# Fitting a Nanobody to an Archaeal Zinc Ribbon Domain

The target is a ChsH2 rubredoxin-like zinc ribbon domain-containing protein from a Thorarchaeota archaeon; the sequence used may represent just one domain of it. Its binding site combines largely hydrophobic strands with loops bearing prolines, aromatic rings and positive charges.

Target sequence: MSNIRIKASKCQECDKVIVPPRDLCPYCRHKSTGTNLIELRNEGEVLSFTELHKPPEGFNSPLKMALVKLEYDAVVLCLGAEDFNSQVEIGSLVNLTYDSEGRVRFSLE

The binder is a nanobody of 124 residues, numbered sequentially along the chain.

Starting sequence: QVKLEESGGGLVQAGGSLRLSCAASERTDGAYLMAWFRQAPGAEREFVAVIIPVFGATYYADSVKGRFTISRDNAKVTVYLQMNNLKREDTAVYFCAVTLFGYFFVSSEDYDYWGQGTQVTVSS

Structure prediction before any mutation:
């Protein structure tokens, strides 16, 4: 389907998966021994969805936003793809891509 | 530009409670993530809690889950951290942080605006 992979880190101490990848695990505090780089499938499930009708400057109205669950229960905050016009609901299956600014965007599968 | 000012820190005995406040210089809309971080001497800045207003969602570090509660007032200018059953390992400077559209909201690198911090010291 999609060839895009989502880069992530897996913490060596608590096994939590972090997107985007980080050298230090934000959950394990300062005692973390580090993280391993991994790649996730770009497929996810919408946990929550909303629209922001007065978005910050530089974004089109309405700005569609979602919390998306990926592999290994990784959760990311995503913006809708810039031309995204479809309806989204909790449980929708979505694909993630990176925009030109490196932000994660979602679209329906 | 958002300016943040923390207050409510102090000295407290183990098992006690404190409530931290973070006042923002301007109303933060629902797109801003609002979080607390902490830093003990000689340590890296550590995630504590975040509120994501557009979803009504909160997340907590495992070390504070069940003891700390993050909340926001109805005017959307003040964020609170209620800290109960405090332990010596909670001793740190606590920082309020805010960002627009953080993708991985538990990492300090993702926050644009920071307060100057308020000291919490847990004795005995």
């Amino acid at each position: 389907m999609s060839n895009i992979r989502i880069k992530a880190s897996k913490c060596q101490e608590c096994d939590k998966v972090i997107v985007p990848p980080r050298d230090l695990c934000p959950y394990c505090r300062h005692k973390s021994t580090g993280t391993n780089l991994i790649e996730l499938r770009n497929e996810g499930e919408v946990l929550s969805f909303t629209e922001l009708h007065k978005p910050p400057e530089g974004f089109n109205s309405p700005l569609k936003m979602a919390l998306v669950k990926l592999e290994y229960d990784a959760v990311v905050l995503c913006l809708g793809a810039e031309d995204f016009n479809s309806q989204v609901e909790i449980g929708s299956l979505v694909n993630l891509t990176y925009d030109s600014e490196g932000r994660v965007r979602f679209s329906l599968e | 530009q958002v300016k943040l000012e923390e207050s409510g820190g102090g000295l407290v005995q183990a098992g006690g409670s404190l409530r931290l406040s973070c006042a923002a210089s301007e109303r933060t809309d629902g797109a801003y993530l609002m979080a607390w971080f902490r830093q003990a001497p000689g340590a890296e800045r550590e995630f504590v809690a975040v509120i994501i207003p557009v979803f009504g969602a909160t997340y907590y570090a495992d070390s504070v889950k069940g003891r700390f509660t993050i909340s926001r007032d109805n005017a959307k200018v003040t964020v609170y951290l209620q800290m109960n059953n405090l332990k010596r390992e909670d001793t740190a400077v606590y920082f309020c942080a805010v960002t627009l559209f953080g993708y991985f909201f538990v990492s300090s690198e993702d926050y644009d605006y920071w307060g100057q911090g308020t000291q919490v010291t847990v004795s005995s």

Initially, the binder's CDR2 rests on the target's strands around T50 and M65, its CDR3 extends from target P56 to R22, and its framework E46 pairs with target R29. All structures here are computed, and the binding changes are a model's estimates, not measurements. Each step mutates the incumbent, the best design so far, and is compared with it.

## 1. A57->P

With A57->P introduced in CDR2, the predicted affinity falls. The alanine only grazes target L67, and the proline variant cannot be placed reliably on the target. Proline restricts the backbone and removes an amide hydrogen, so it may distort the loop.

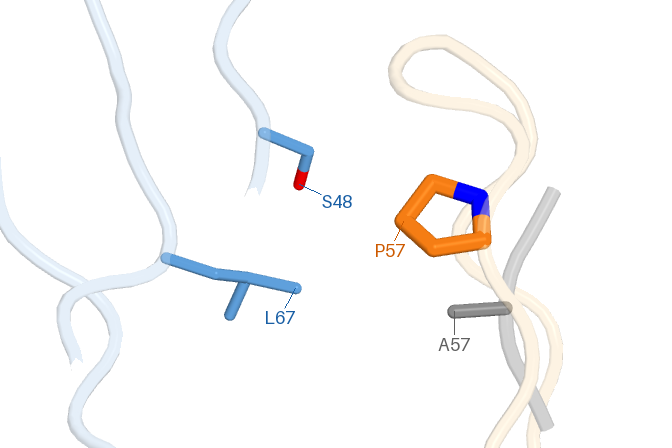
A57->P near target S48 and L67, with the old side chain gray, the new one orange and target residues blue. Throughout, dashed lines are the polar contacts of just the one model drawn; only those that persist from model to model count as bonds in the text.

## 2. V54->I

The complex bearing V54->I is predicted to be looser than the incumbent's. This CDR2 valine lies against target T50. Isoleucine adds just one carbon, yet the variant's binding geometry is uncertain, leaving no contacts to explain the decline.

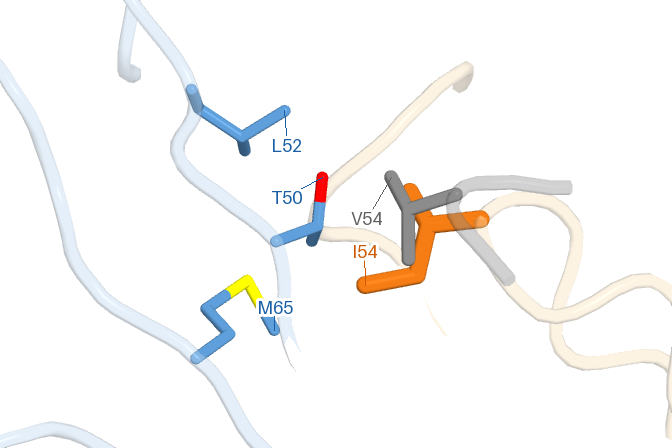
V54->I beside target T50, L52 and M65.

## 3. V54->I and S107->D

With V54->I and S107->D together, the modelled interaction suffers. In CDR3, S107 hydrogen-bonds to target R22, and aspartate could in principle form a salt bridge there. No dependable pose emerges, however, and since V54->I is unfavorable alone, the aspartate's effect remains unknown.

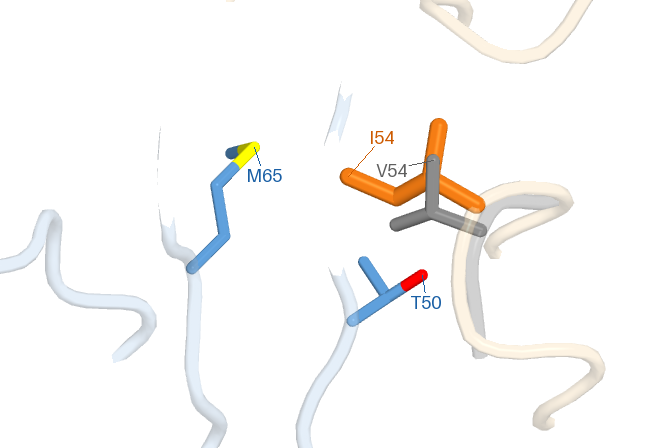
V54->I with target T50 and M65.

## 4. Y103->I

Set against the incumbent, Y103->I computes as roughly flat for binding. The CDR3 tyrosine touches target L77, R103 and V104; isoleucine keeps V104 and trades the others for V76. One hydrophobic fit apparently substitutes for another, and the tyrosine stays.

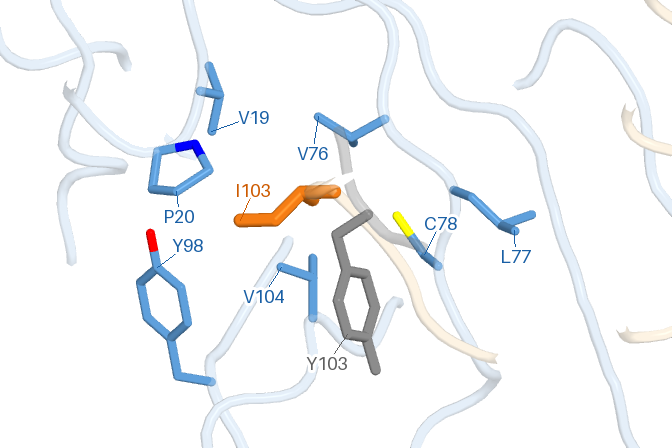
Y103->I among target V76, L77 and V104.

## 5. D110->E

With D110->E in CDR3, the expected affinity holds about steady. Aspartate forms a salt bridge with target R22, whereas the longer glutamate loses it and merely brushes target P20. That particular bridge seems dispensable here, but the mutation offers no gain and is dropped.

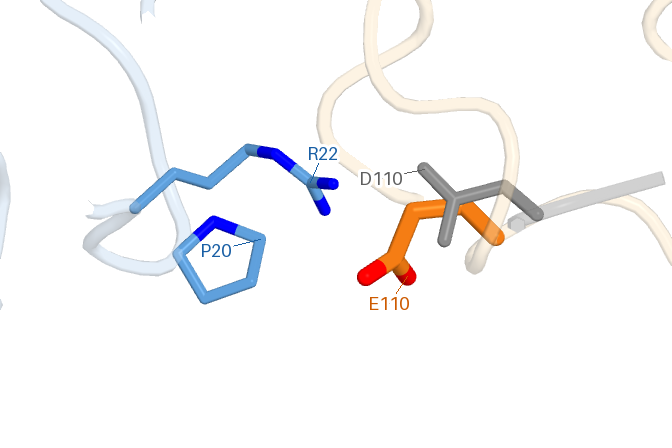
D110->E near target P20 and R22.

## 6. F104->M

The F104->M complex is predicted to be about as tight as the incumbent's. The CDR3 phenylalanine lies on target V19 and P20, which flexible, nonpolar methionine might also cover. The variant's placement is uncertain, so this is weak evidence of tolerance, and phenylalanine remains.

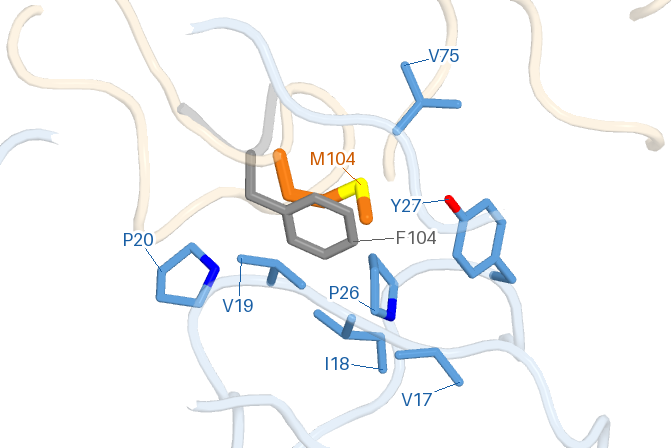
F104->M beside target V19 and P20.

## 7. F55->Q

The predicted interaction weakens with F55->Q. In CDR2, F55 nestles among target S48, F49, T50, M65, A66, L67 and L77. The glutamine variant finds no reliable pose, plausibly because burying a polar amide on this largely nonpolar patch costs hydrogen bonds to water.

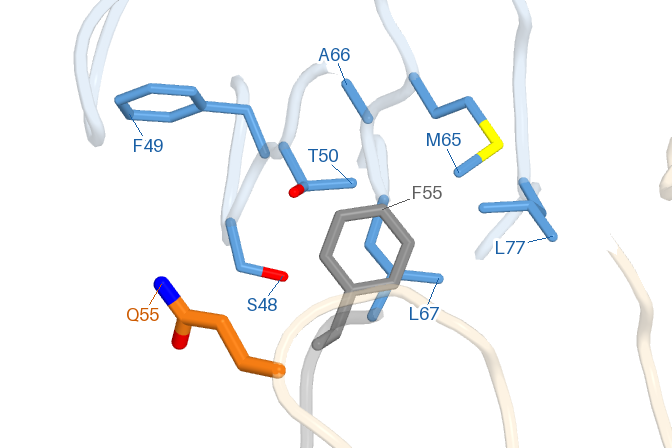
F55->Q at the target patch around F49, M65 and L67.

## 8. F55->N

For F55->N, the computed outcome is negative for binding. Asparagine puts an amide on a still shorter side chain, and again the complex is poorly defined. Together, the amide variants suggest that the patch beneath F55 prefers hydrophobic cover.

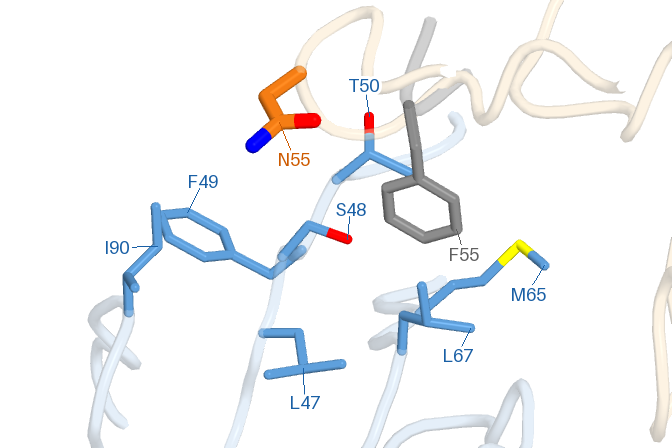
F55->N near target S48, T50, M65 and L67.

## 9. F55->W and L100->Y

With F55->W and L100->Y introduced, the modelled affinity drops. Both add bulk, one on the strand patch and the other where CDR3 meets target P56. Crowding is possible, but without a trustworthy pose or separate variants, neither mutation can be singled out.

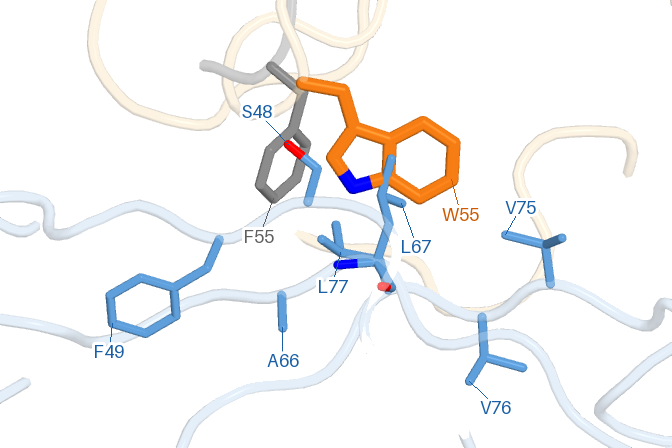
F55->W, laid onto the earlier design's pose, with target F49, L67 and L77.

## 10. D110->L

The complex carrying D110->L is expected to be looser. Leucine removes the charge facing target R22, and no clear binding arrangement results. Since glutamate is tolerated without the salt bridge, negative charge or simple polarity may matter more than the exact pairing.

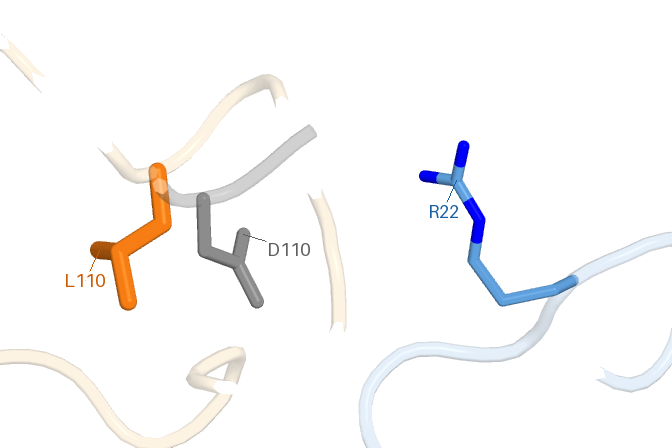
D110->L opposite target R22.

## 11. V54->L and V106->I

The computed interaction suffers with V54->L and V106->I. These enlarge the valines that touch target T50 and, from CDR3, target P26 and Y27. Either could disturb a close fit, but the variant cannot be positioned with confidence and the cause is unresolved.

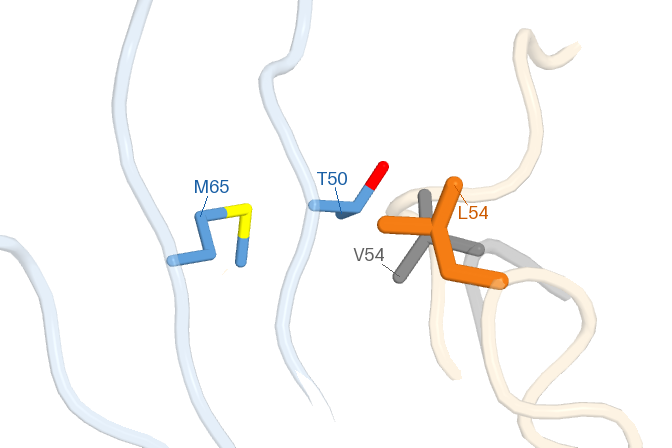
V54->L beside target T50 and M65.

## 12. V54->I and F55->M

Compared with the incumbent, V54->I with F55->M computes as strongly positive for binding, and this variant becomes the incumbent. M55 covers the same target residues as the phenylalanine. I54 keeps its contact with target T50, adds a backbone hydrogen bond to it, and reaches target L52.

Elsewhere, binder E46 and A61 gain contact with target Y27, and binder F105 with target L67. Binder E46 loses its packing against target R29, and binder L100 leaves target P56.

Because V54->I alone is unfavorable, its effect evidently depends on its neighbor. Flexible methionine may let the loop settle against the strand in a way that a rigid ring does not. F55->M is not tested alone, so the gain belongs to the pair.

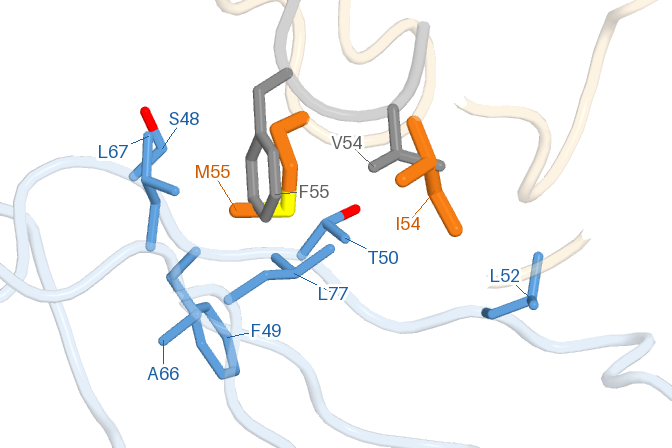
V54->I and F55->M against target F49, T50, L52 and L67.

## 13. I54->Y and F104->M

With I54->Y and F104->M introduced, the predicted affinity falls sharply. In the incumbent, I54 fits against target T50 and L52, while F104 touches target V19, P20, V76 and V104. The variant has no credible pose. The earlier neutrality of F104->M casts suspicion on the bulky tyrosine, but that result was uncertain and came from a different background.

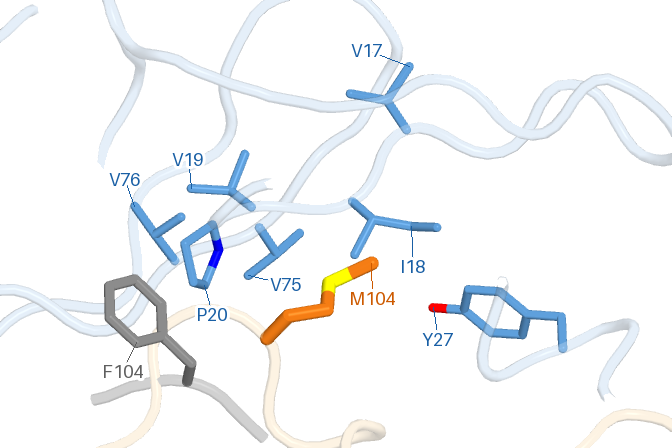
F104->M near target V19, P20 and V76.

## 14. F104->G

The complex bearing F104->G is predicted to be tighter, and the mutation is carried forward. Glycine gives up the ring's packing and barely reaches target V19 and P20. Binder Y103 now meets target V19 while leaving target L79 and R103; binder L33 gains target L77, and binder L100 regains target P56. The salt bridge from binder E109 to target R22 is lost.

Removing the side chain may give CDR3 the room or backbone freedom to seat its other residues better. A residue that makes hydrophobic contacts is not necessarily the best choice for its loop.

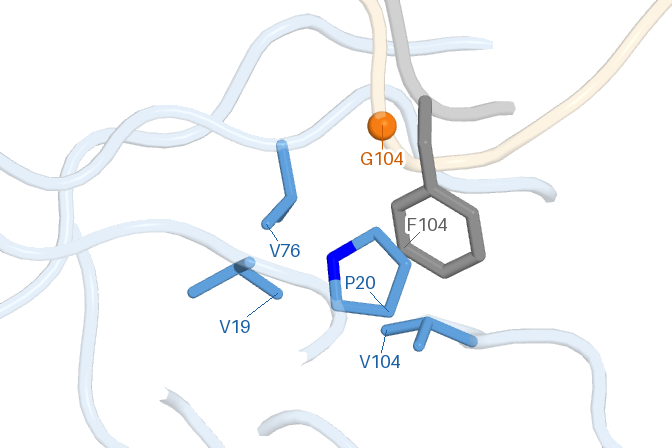
F104->G with target V19, P20, V76 and V104.

## 15. F101->Y and F105->I

The modelled interaction benefits from F101->Y and F105->I, both in CDR3, and the pair joins the incumbent. F101 lies against target L52, P56, F59, L63 and M65. Tyrosine keeps F59 and M65, exchanges the rest for L77, L79 and R103, and hydrogen-bonds to the backbone of L77. I105 retains target V75 and trades L67 and V76 for L77.

Some contacts disappear: the packing of binder I54 on target T50 and of binder M55 on target L77, and a backbone hydrogen bond between binder E44 and target R29. A ring that also satisfies a backbone polar group is an appealing explanation for the gain, but the two mutations are not separated.

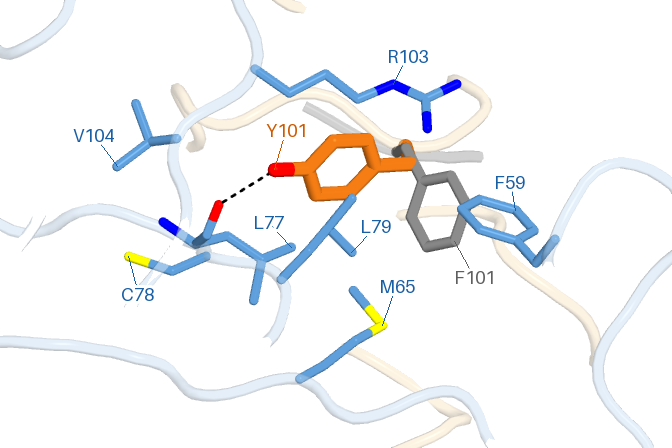
F101->Y among target F59, M65, L77, L79 and R103.

## 16. E109->Y

For E109->Y in CDR3, computed binding is essentially unchanged. Glutamate rests against target R22 without a salt bridge; tyrosine keeps that contact and adds target L24. The extra surface brings no evident benefit, so glutamate is retained.

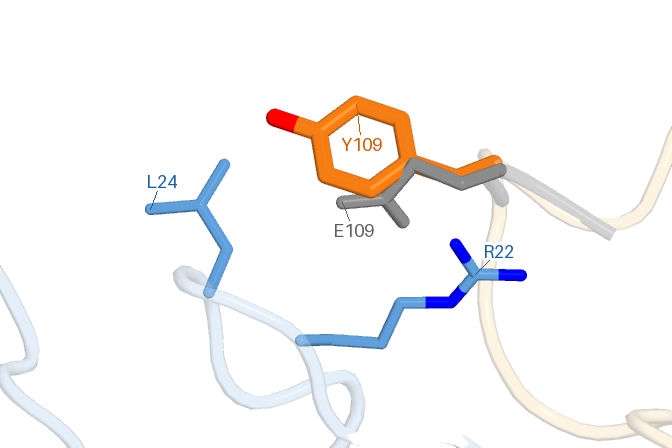
E109->Y beside target R22 and L24.

## 17. I52->Y and G102->D

With I52->Y and G102->D introduced, the expected affinity drops steeply. Binder I52 in CDR2 sits against target L77, which G102 in CDR3 only skims. The variant lacks a reliable pose. Either extra bulk or a charge beside this leucine could be responsible.

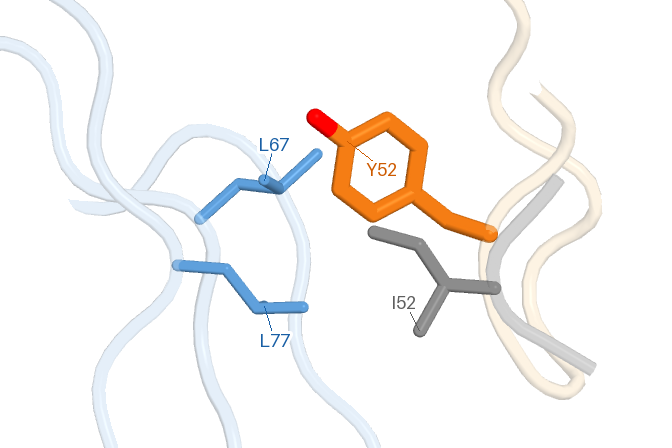
I52->Y near target L67 and L77.

## 18. M55->F and V106->T

The complex with M55->F and V106->T is predicted to be much looser. Phenylalanine keeps methionine's contacts and adds target L77, while the more polar threonine holds target Y27 but loses P26. Binder I54 regains packing on target T50, but binder I52 and I105 both lose target L77.

The ring may displace those residues, which would fit the poor showing of I54 beside F55 in step 2. The threonine could contribute as well.

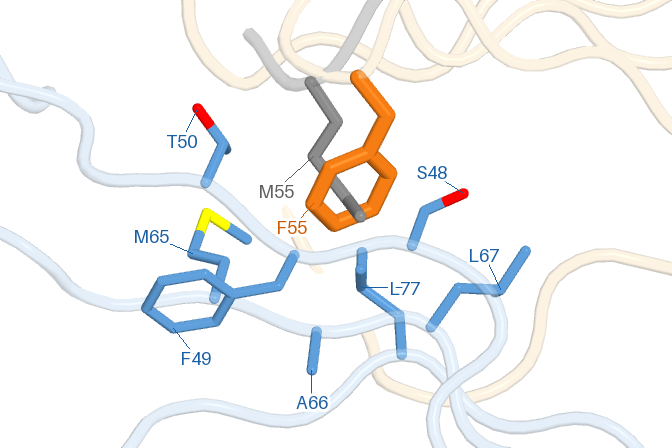
M55->F against target F49, M65, L67 and L77.

## 19. Y101->L

The predicted interaction suffers with Y101->L. Leucine keeps target M65 and makes a backbone hydrogen bond to target R103, but loses the packing on F59, L77, L79 and R103 and the bond to the L77 backbone. Binder I52 also loses target L77. This isolated mutation supports the value of tyrosine, although it cannot distinguish ring from hydroxyl.

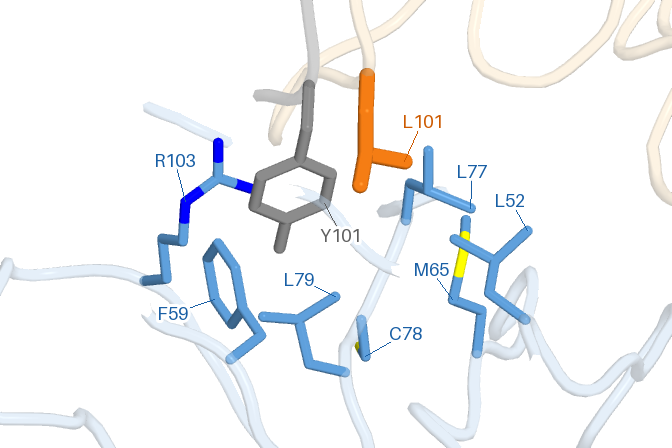
Y101->L among target F59, M65, L77 and R103.

## What the target asks of a binder

The best design is the incumbent from step 15, carrying V54->I, F55->M, F101->Y, F104->G and F105->I. Its interface is modelled with confidence, and its predicted binding is far better than that of the starting nanobody.

Final sequence: QVKLEESGGGLVQAGGSLRLSCAASERTDGAYLMAWFRQAPGAEREFVAVIIPIMGATYYADSVKGRFTISRDNAKVTVYLQMNNLKREDTAVYFCAVTLYGYGIVSSEDYDYWGQGTQVTVSS

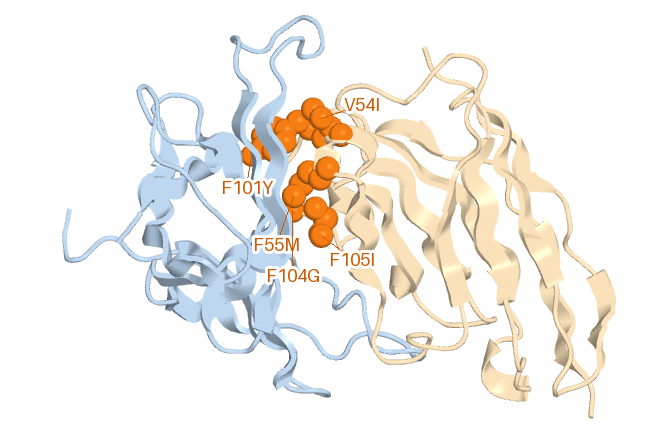
The final complex, with the target pale blue, the binder pale orange and the side chains that differ from the start as orange spheres.

On the target's strands, the predictions favor well-fitted hydrophobic side chains. Binder I54 and M55 work as a pair, with a backbone hydrogen bond to target T50 and flexible cover for the patch around target F49, M65 and L67. Target L77 is a hub, met by binder L33, I52, Y101 and I105. Position 101 favors tyrosine over leucine, combining aromatic packing with a hydrogen bond, while position 104 does better as glycine than as phenylalanine.

At the target's loops, the favored design keeps binder V106 on target P26 and Y27, and places binder D110, E46 and D62 opposite target R22, R29 and K16. Among these acidic positions only 110 is probed, and it accepts either acid. Binder positions 103 and 109 also show some latitude.

The predictions disfavor amides at binder position 55, proline at 57, leucine at 110, and isoleucine at 54 beside phenylalanine at 55. Large rings at 52, 54 or 100, tryptophan at 55, charge at 102 and replacements for V106 also warrant caution, although each appears only alongside another mutation.